The target is a transposase from Pseudomonadota, or possibly just one domain of it. The site is a patch of beta strands, bordered by loops and part of a helix, and the binder is a 120-residue nanobody. All structures and binding effects here come from a computer model's assessment of the interface, and none has been measured.

Target sequence: MARPLRFEFAGALYHVTSRGDGREDIFCAVGDRRVFIDVLAGVWGRFNWIIHAYCLMTNHYHLLVEIPDGNLSKGMRELNGVYTQRFNRVYQRVGHVFQGR

Starting nanobody: DVQLVESGGGLVQAGGSLGLSCAASGTIYNFISMGWYRQAPGKQREMVATSVLASGIRYADSAKGRFTISRDNAKNTVYLQMNSLKPEDTAVYYCNYIDLKSPYEAYRYWGQGTQVTVSS

A model of the two together, with the target as the first chain:
Amino acid sequence: MARPLRFEFAGALYHVTSRGDGREDIFCAVGDRRVFIDVLAGVWGRFNWIIHAYCLMTNHYHLLVEIPDGNLSKGMRELNGVYTQRFNRVYQRVGHVFQGR
Amino acid sequence: DVQLVESGGGLVQAGGSLGLSCAASGTIYNFISMGWYRQAPGKQREMVATSVLASGIRYADSAKGRFTISRDNAKNTVYLQMNSLKPEDTAVYYCNYIDLKSPYEAYRYWGQGTQVTVSS
Repeated sequence: MARPLRFEFAGALYHVTSRGDGREDIFCAVGDRRVFIDVLAGVWGRFNWIIHAYCLMTNHYHLLVEIPDGNLSKGMRELNGVYTQRFNRVYQRVGHVFQGR
Repeated sequence: DVQLVESGGGLVQAGGSLGLSCAASGTIYNFISMGWYRQAPGKQREMVATSVLASGIRYADSAKGRFTISRDNAKNTVYLQMNSLKPEDTAVYYCNYIDLKSPYEAYRYWGQGTQVTVSS
């Protein structure tokens, strides 16, 4: 991301970024972004998130997300974890896809 | 800057209906989110309904089935139709818009609020 997103912190609004481990691509094939969006939709429904915007780059993503129930960490763990399982299955990999645990 | 003006609030008996509207003016780029929040005395402001281009329409559990959000993008206006109103719906209702100037720059705007009072 080249510029900071301006936030007003009313209502638990966050700009969130996750990056591929070692700056590797997290979206490699045409359908990978669709898979990610499907996983994200499950997460936003389960964790009561309001996703105002998303931007899916090649080796990272950004979310502009509102978290009324204060569960950002749990939801992020599910989002990245479920996508990682899918990615690793498709590409015959083991280990984490996203930087940090 | 963007200015938001709510209208349509007032006093209504329980079981009644009110329609709120909120119109935006000023320097506008791309309203990606338009929504309604409310704050009752002594409580935190809470989301009531949002219409988000990326993720669709969402309602608080307390509003589902009774309230309907809609938007008119050409008029930069968001509406909230409130039916089957209850005394618990009494609050100041605020409209909220998120304007996306670029992938890296977004602004959140709030109106001044409109009072909705539901009498028993």

Numbering runs sequentially along each chain and follows no antibody scheme. At the start, the nanobody's CDR2 loop lies along the target's Asn48 to Tyr54 stretch, all three CDRs touch the target's His52, and the framework and CDR3 both reach its Glu66. Each round mutates the current lead, beginning with this design.

Is the Y107G+R108G variant predicted to bind more tightly than the starting design? In CDR3, Tyr107 has no lasting contact, while Arg108 forms a salt bridge with the target's Glu66. No, less tightly, so the lead stays. The nanobody adopts a different pose, with Gly107 grazing the target's Leu13 and Tyr14 and Gly108 making no stable contact. Losing the charge pair probably hurts, though adjacent glycines may also loosen the loop.

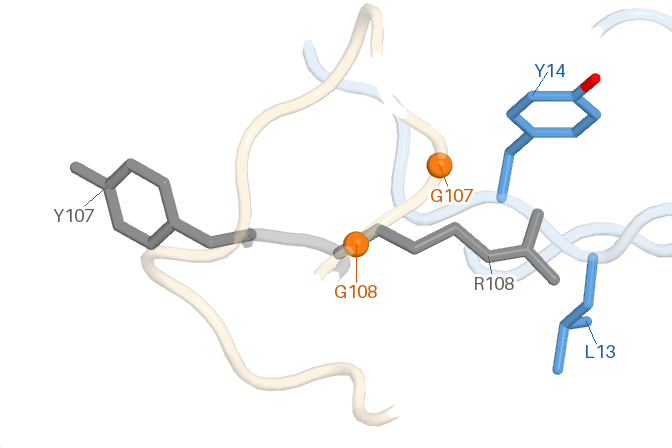
R108G and Y107G near the target's Leu13 and Tyr14, with the old binder laid onto the new pose; in close-ups, old side chains are gray, new ones orange and target residues blue. Only one of the repeated predictions is pictured each time, with dashes for its possible hydrogen bonds; the text goes by what most predictions agree on, which may be fewer bonds.

Suppose L53V+A54I+Y104M were present: would the model expect a poorer binder? Of the three old residues, only Ala54 in CDR2 has a steady contact, with the target's Tyr54. No, a better one, and it becomes the lead. The pose shifts, and Ile54 nestles against the target's Trp44, Ile51, Ala53 and Tyr54. Met104 in CDR3 reaches the target's His15 and His62, while Val53 stays off the interface. Filling a hydrophobic patch with isoleucine plausibly helps, but methionine may share the credit.

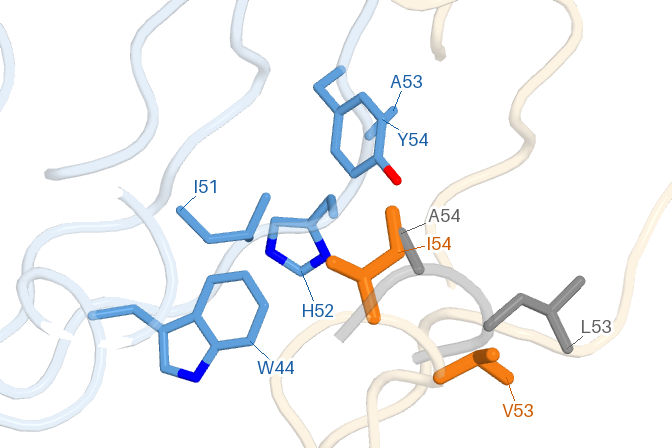
A54I and L53V with the target's Trp44, Ile51, His52, Ala53 and Tyr54.

True or false: S33A+I98V is predicted to bind less tightly than the current lead? Ser33 in CDR1 hydrogen-bonds to the target's His52, and Ile98 in CDR3 rests against that histidine and Leu13. True, much less tightly, and the pair is dropped. The model finds no convincing pose. Trimming two neighbors of the target's His52 together may leave it poorly supported.

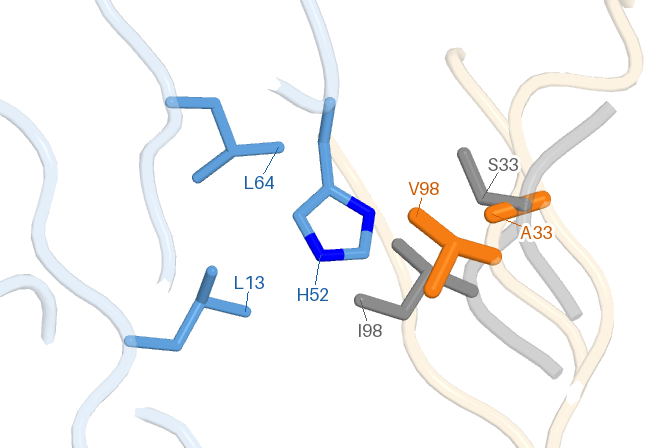
I98V and S33A with the target's Leu13, His52 and Leu64.

Relative to the current lead, is V52A+Y107E a tighter or a looser binder in the model? The nanobody's Val52 sits against the target's Ile50 and His52, and Tyr107 only brushes its Leu5 and Arg6. Tighter, so both mutations carry forward. Ala52 lightly touches the target's Ile50, Ile51 and His52, and Glu107 finds no steady partner. The pose shifts and the nanobody's Ile32 regains contact with the target's His52, so the smaller side chain may let the loops settle better.

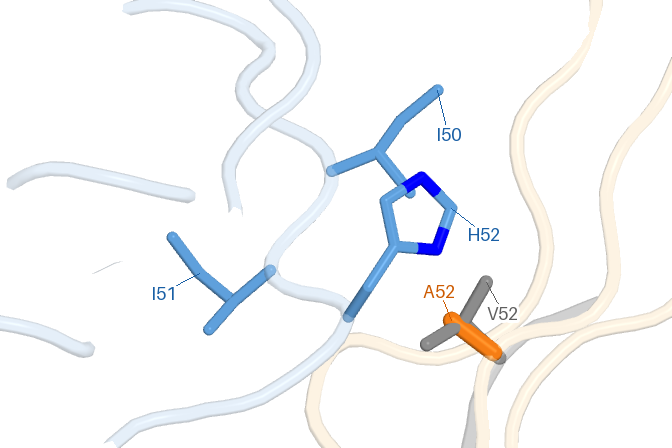
V52A beside the target's Ile50, Ile51 and His52.

Does S55G+R58H+I98V+P103D improve predicted binding? Ser55 touches the target's Trp44 and hydrogen-bonds to its Ile51 backbone, while Arg58 bonds to the target's Trp49 backbone and leans on Ile50. Ile98 meets the target's His52, and Pro103 skims its Cys55. No, binding is predicted to be far weaker, and the lead holds. Gly55 makes a backbone hydrogen bond to the target's Ile51 but loses the packing, and His58 keeps only the Ile50 contact. Val98 moves to the target's Leu13, and Asp103 grazes its His15. A thinner CDR2 interface is a likely cause.

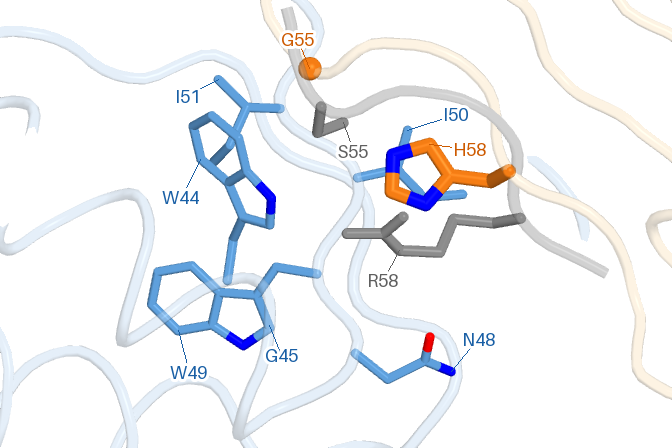
R58H and S55G with the target's Trp44, Asn48, Trp49, Ile50 and Ile51.

With I98Y+L100F, would the nanobody become a poorer binder in the model? Ile98 packs against the target's His52, and Leu100 just reaches its Ala53. Yes, a much poorer one, so neither is kept. Tyr98 contacts the target's Leu13 and His52, and Phe100 brushes the same histidine. But the pose shifts and the nanobody's Ile32 loses its contact there, suggesting that the two rings crowd this spot.

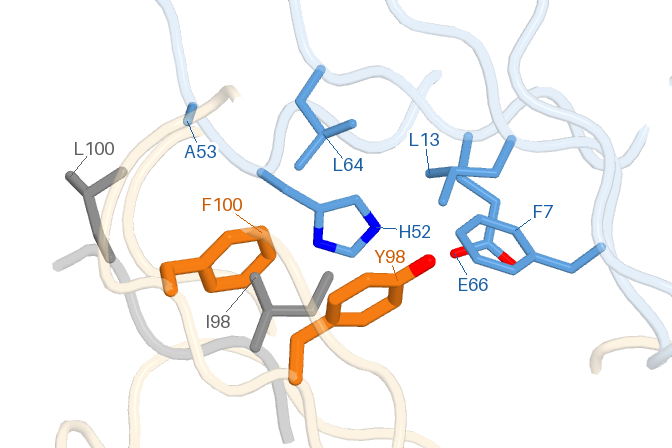
I98Y and L100F with the target's Leu13, His52, Ala53 and Glu66.

True or false: I54G+S55Y+I98F+L100D weakens predicted binding? Ile54 and Ser55 cover the target's patch around Trp44 and Ile51, Ile98 meets its His52, and Leu100 skims Ala53. True, and by a wide margin, leaving the lead unchanged. No reliable pose emerges. Glycine would empty the hydrophobic patch and the new rings may not fit, but the blame cannot be divided.

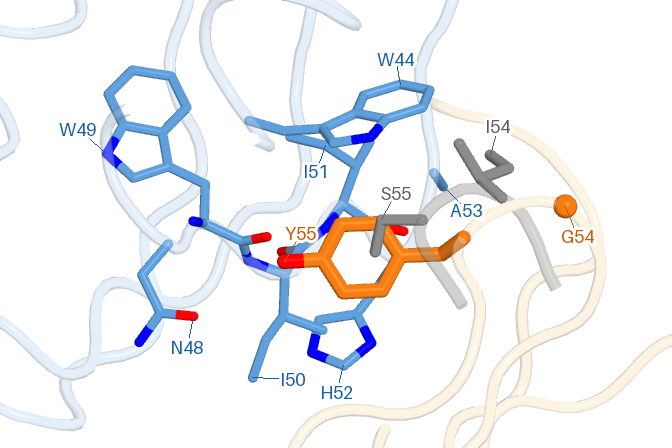
S55Y and I54G laid onto the earlier pose, near the target's Trp44, Ile50, Ile51 and Ala53.

Is I32L+S33A+L100R+S102G expected to bind more tightly or more loosely than the current lead? Ile32 and Ser33 both contact the target's His52, the serine through a hydrogen bond. Leu100 grazes the target's Ala53, and Ser102 has no lasting partner. More tightly, and all four enter the new lead. Leu32 keeps the histidine contact, Ala33 touches it only lightly, and Arg100 and Gly102 contribute as little contact as their predecessors. The gains appear elsewhere: the nanobody's Tyr59 forms a backbone hydrogen bond with the target's Asn48, and Met104 adds contacts with the target's His15 and Ala53. The benefit may be indirect, and Ser33's hydrogen bond is dispensable in this setting.

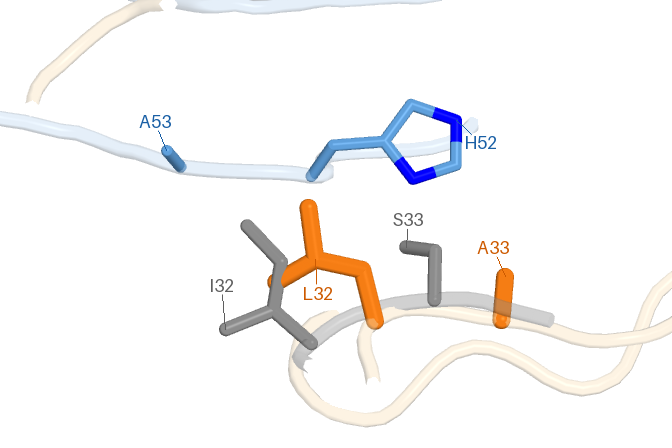
I32L and S33A beside the target's His52 and Ala53.

Does I28S+I98V bind more tightly in the model? Ile28 in CDR1 is off the interface, while Ile98 rests on the target's His52. No, about as tightly, so the lead stays. Ser28 remains uninvolved and Val98 preserves the contact. Valine seems sufficient here, so the earlier failure of S33A+I98V probably depended on the combination or the surrounding sequence.

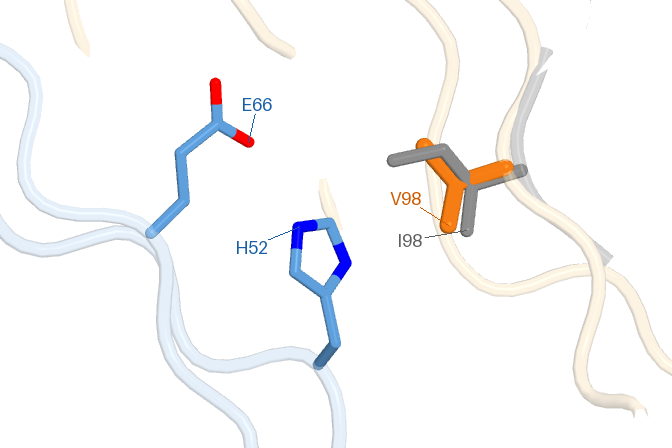
I98V with the target's His52 and Glu66.

Suppose the lead carried L32T+S55L+Y59S+R108H: would predicted binding suffer? Leu32 touches the target's His52, Ser55 bonds to its Ile51 backbone, and Tyr59 makes the backbone bond with its Asn48. Arg108 pairs with the target's Glu66 and bonds to its Gly11 backbone. Yes, severely, and the variant is discarded. The model cannot place it with confidence. Leucine has no hydroxyl to bond with, and histidine is shorter than arginine and mostly uncharged, so two polar anchors may vanish together.

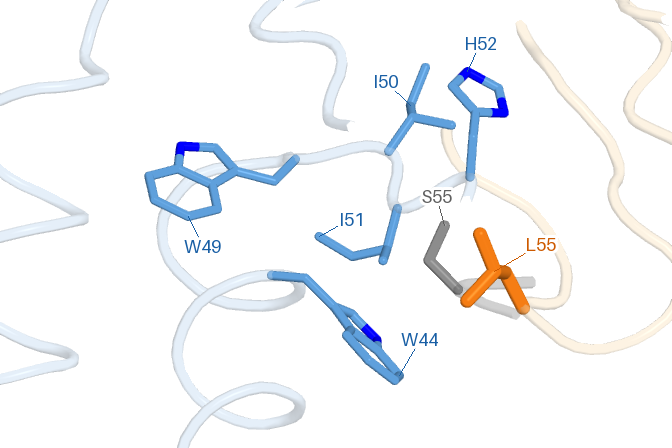
S55L laid onto the earlier pose, with the target's Trp44, Ile50, Ile51 and His52.

True or false: I98V+D99E is predicted to bind less tightly than the current lead? Ile98 contacts the target's His52, and Asp99 has no steady partner. False; predicted binding is roughly equal, and the lead is retained. Val98 still meets the histidine and Glu99 stays unengaged, as one might expect of such conservative swaps.

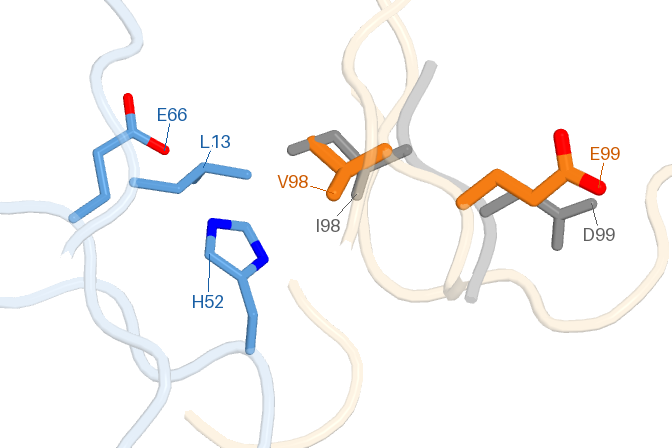
I98V and D99E with the target's Leu13, His52 and Glu66.

Is I57T+I98V a tighter or a looser binder in the model? Ile57 lies in CDR2 without a stable contact, and Ile98 sits on the target's His52. Neither; it about matches the lead, which stays. Val98 holds its contact and Thr57 makes none, which probably explains why a polar side chain is tolerated there.

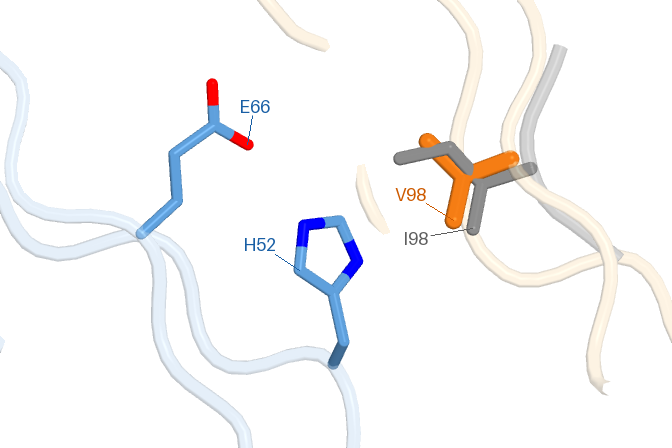
I98V next to the target's His52 and Glu66.

Is L32T+Y59L+M104V+A106W expected to outbind the current lead? Leu32 meets the target's His52, and Tyr59 bonds to its Asn48. Met104 spreads over the target's His15, Ala53, Tyr54, His62, Leu63 and Leu64, while Ala106 brushes its Leu13 and Leu64. No, it falls far behind and is dropped. Thr32 keeps its contact, Leu59 loses the bond, and Val104 reaches only the target's His62. Trp106 picks up the target's His15, Ala53 and Leu64, but apparently cannot make up for the losses, including methionine's long, flexible reach.

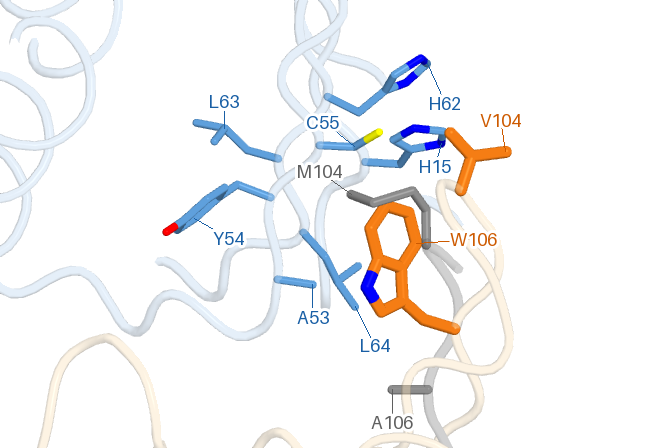
M104V and A106W with the target's His15, Ala53, Tyr54, His62, Leu63 and Leu64.

Would R58S+E105D make a poorer binder in the model? Arg58 lies along the target's Asn48 and Ile50, and Glu105 skims its Leu64. Yes, far poorer, so the lead stands. The nanobody takes a different pose, with Ser58 hydrogen-bonded to the target's Arg46 and Asp105 grazing its Tyr54. Arginine's long side chain may have helped hold CDR2 in position.

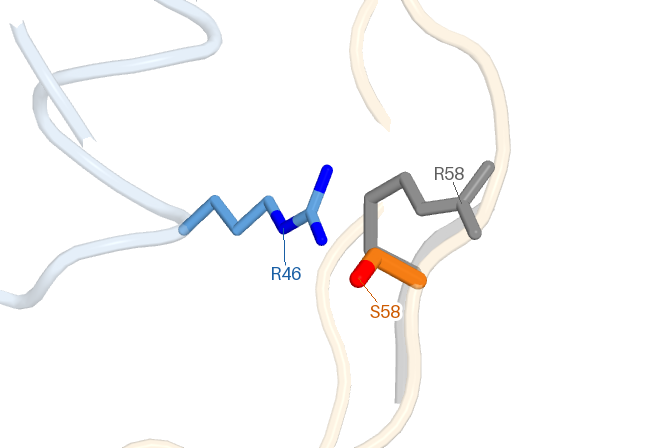
R58S with the target's Arg46, the old binder laid onto the new pose.

True or false: S55W+R58L+A106V+R108N lowers predicted affinity? Ser55 and Arg58 hold the target's Trp44 and its Asn48 to Ile51 stretch, Ala106 brushes its Leu13 and Leu64, and Arg108 engages its Gly11 and Glu66. True, greatly, and nothing is kept. There is no credible pose to inspect, but tryptophan is probably too bulky for serine's place, and asparagine cannot form the salt bridge.

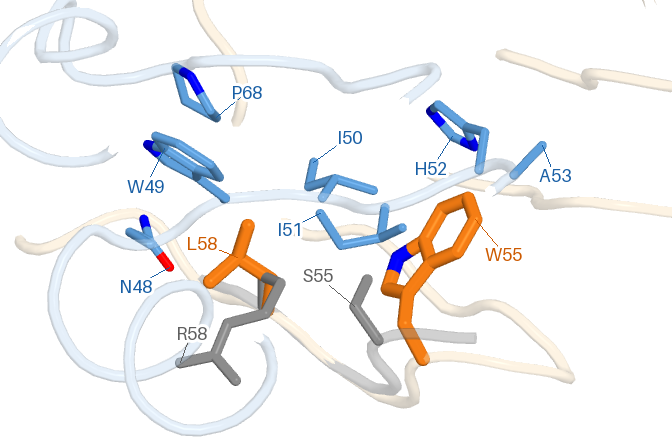
S55W and R58L laid onto the earlier pose, with the target's Asn48, Trp49, Ile50 and Ile51.

Relative to the current lead, is T50I+A52F+S55N+A106T predicted to be tighter or looser? The nanobody's Thr50, Ala52 and Ser55 all touch the target's Ile50, with the serine also bonded to its Ile51 backbone. Ala106 lightly meets the target's Leu13 and Leu64. Much looser, so the lead remains. The model settles on no trustworthy pose. Three larger side chains may overfill the space under CDR2, which fits the earlier gain when its position 52 shrank.

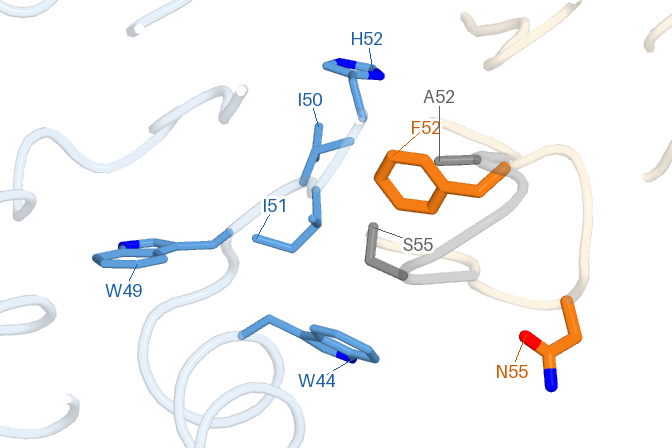
S55N and A52F laid onto the earlier pose, with the target's Trp44, Ile50, Ile51 and His52.

The best design is therefore the lead from the eighth round, carrying I32L+S33A+V52A+L53V+A54I+L100R+S102G+Y104M+Y107E. It is predicted to bind far better than the start, with a confidently modelled interface.

Final nanobody: DVQLVESGGGLVQAGGSLGLSCAASGTIYNFLAMGWYRQAPGKQREMVATSAVISGIRYADSAKGRFTISRDNAKNTVYLQMNSLKPEDTAVYYCNYIDRKGPMEAERYWGQGTQVTVSS

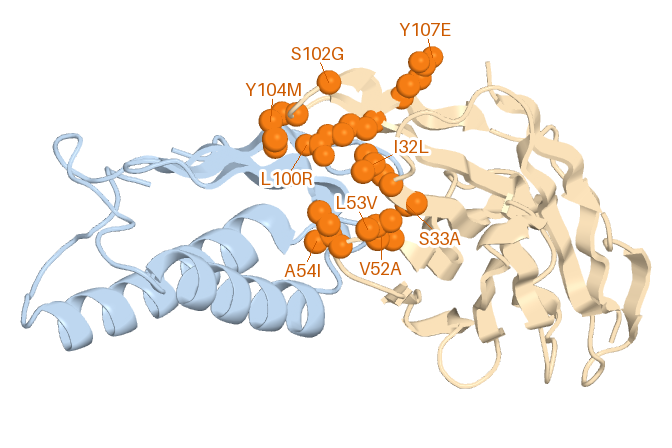
The final complex, with the target pale blue, the binder pale orange and side chains that differ from the start as orange spheres.

For this target, the predictions favor two hydrophobic anchors on the nanobody: a branched Ile54 against the target's Trp44, Ile51, Ala53 and Tyr54, and a flexible Met104 across the strands bearing the target's His15 and His62 to Leu64. The target's His52 suits moderate aliphatic neighbors, with leucine at binder position 32 and isoleucine or valine at 98. In the framework, Tyr37 hydrogen-bonds to the target's Glu66, and Met47 covers its Ile50 and Pro68.

The predictions also favor a small Ala52 in the nanobody, Ser55 for the bond to the target's Ile51 backbone, a long Arg58 along the target's Asn48 and Ile50, and Arg108 opposite its Glu66. Every variant that replaced Ser55 or either arginine fared worse, though always alongside other mutations. With the same caveat, the model disfavors bulk at binder positions 52 and 55, aromatic rings at 98, and short side chains at 54 and 104.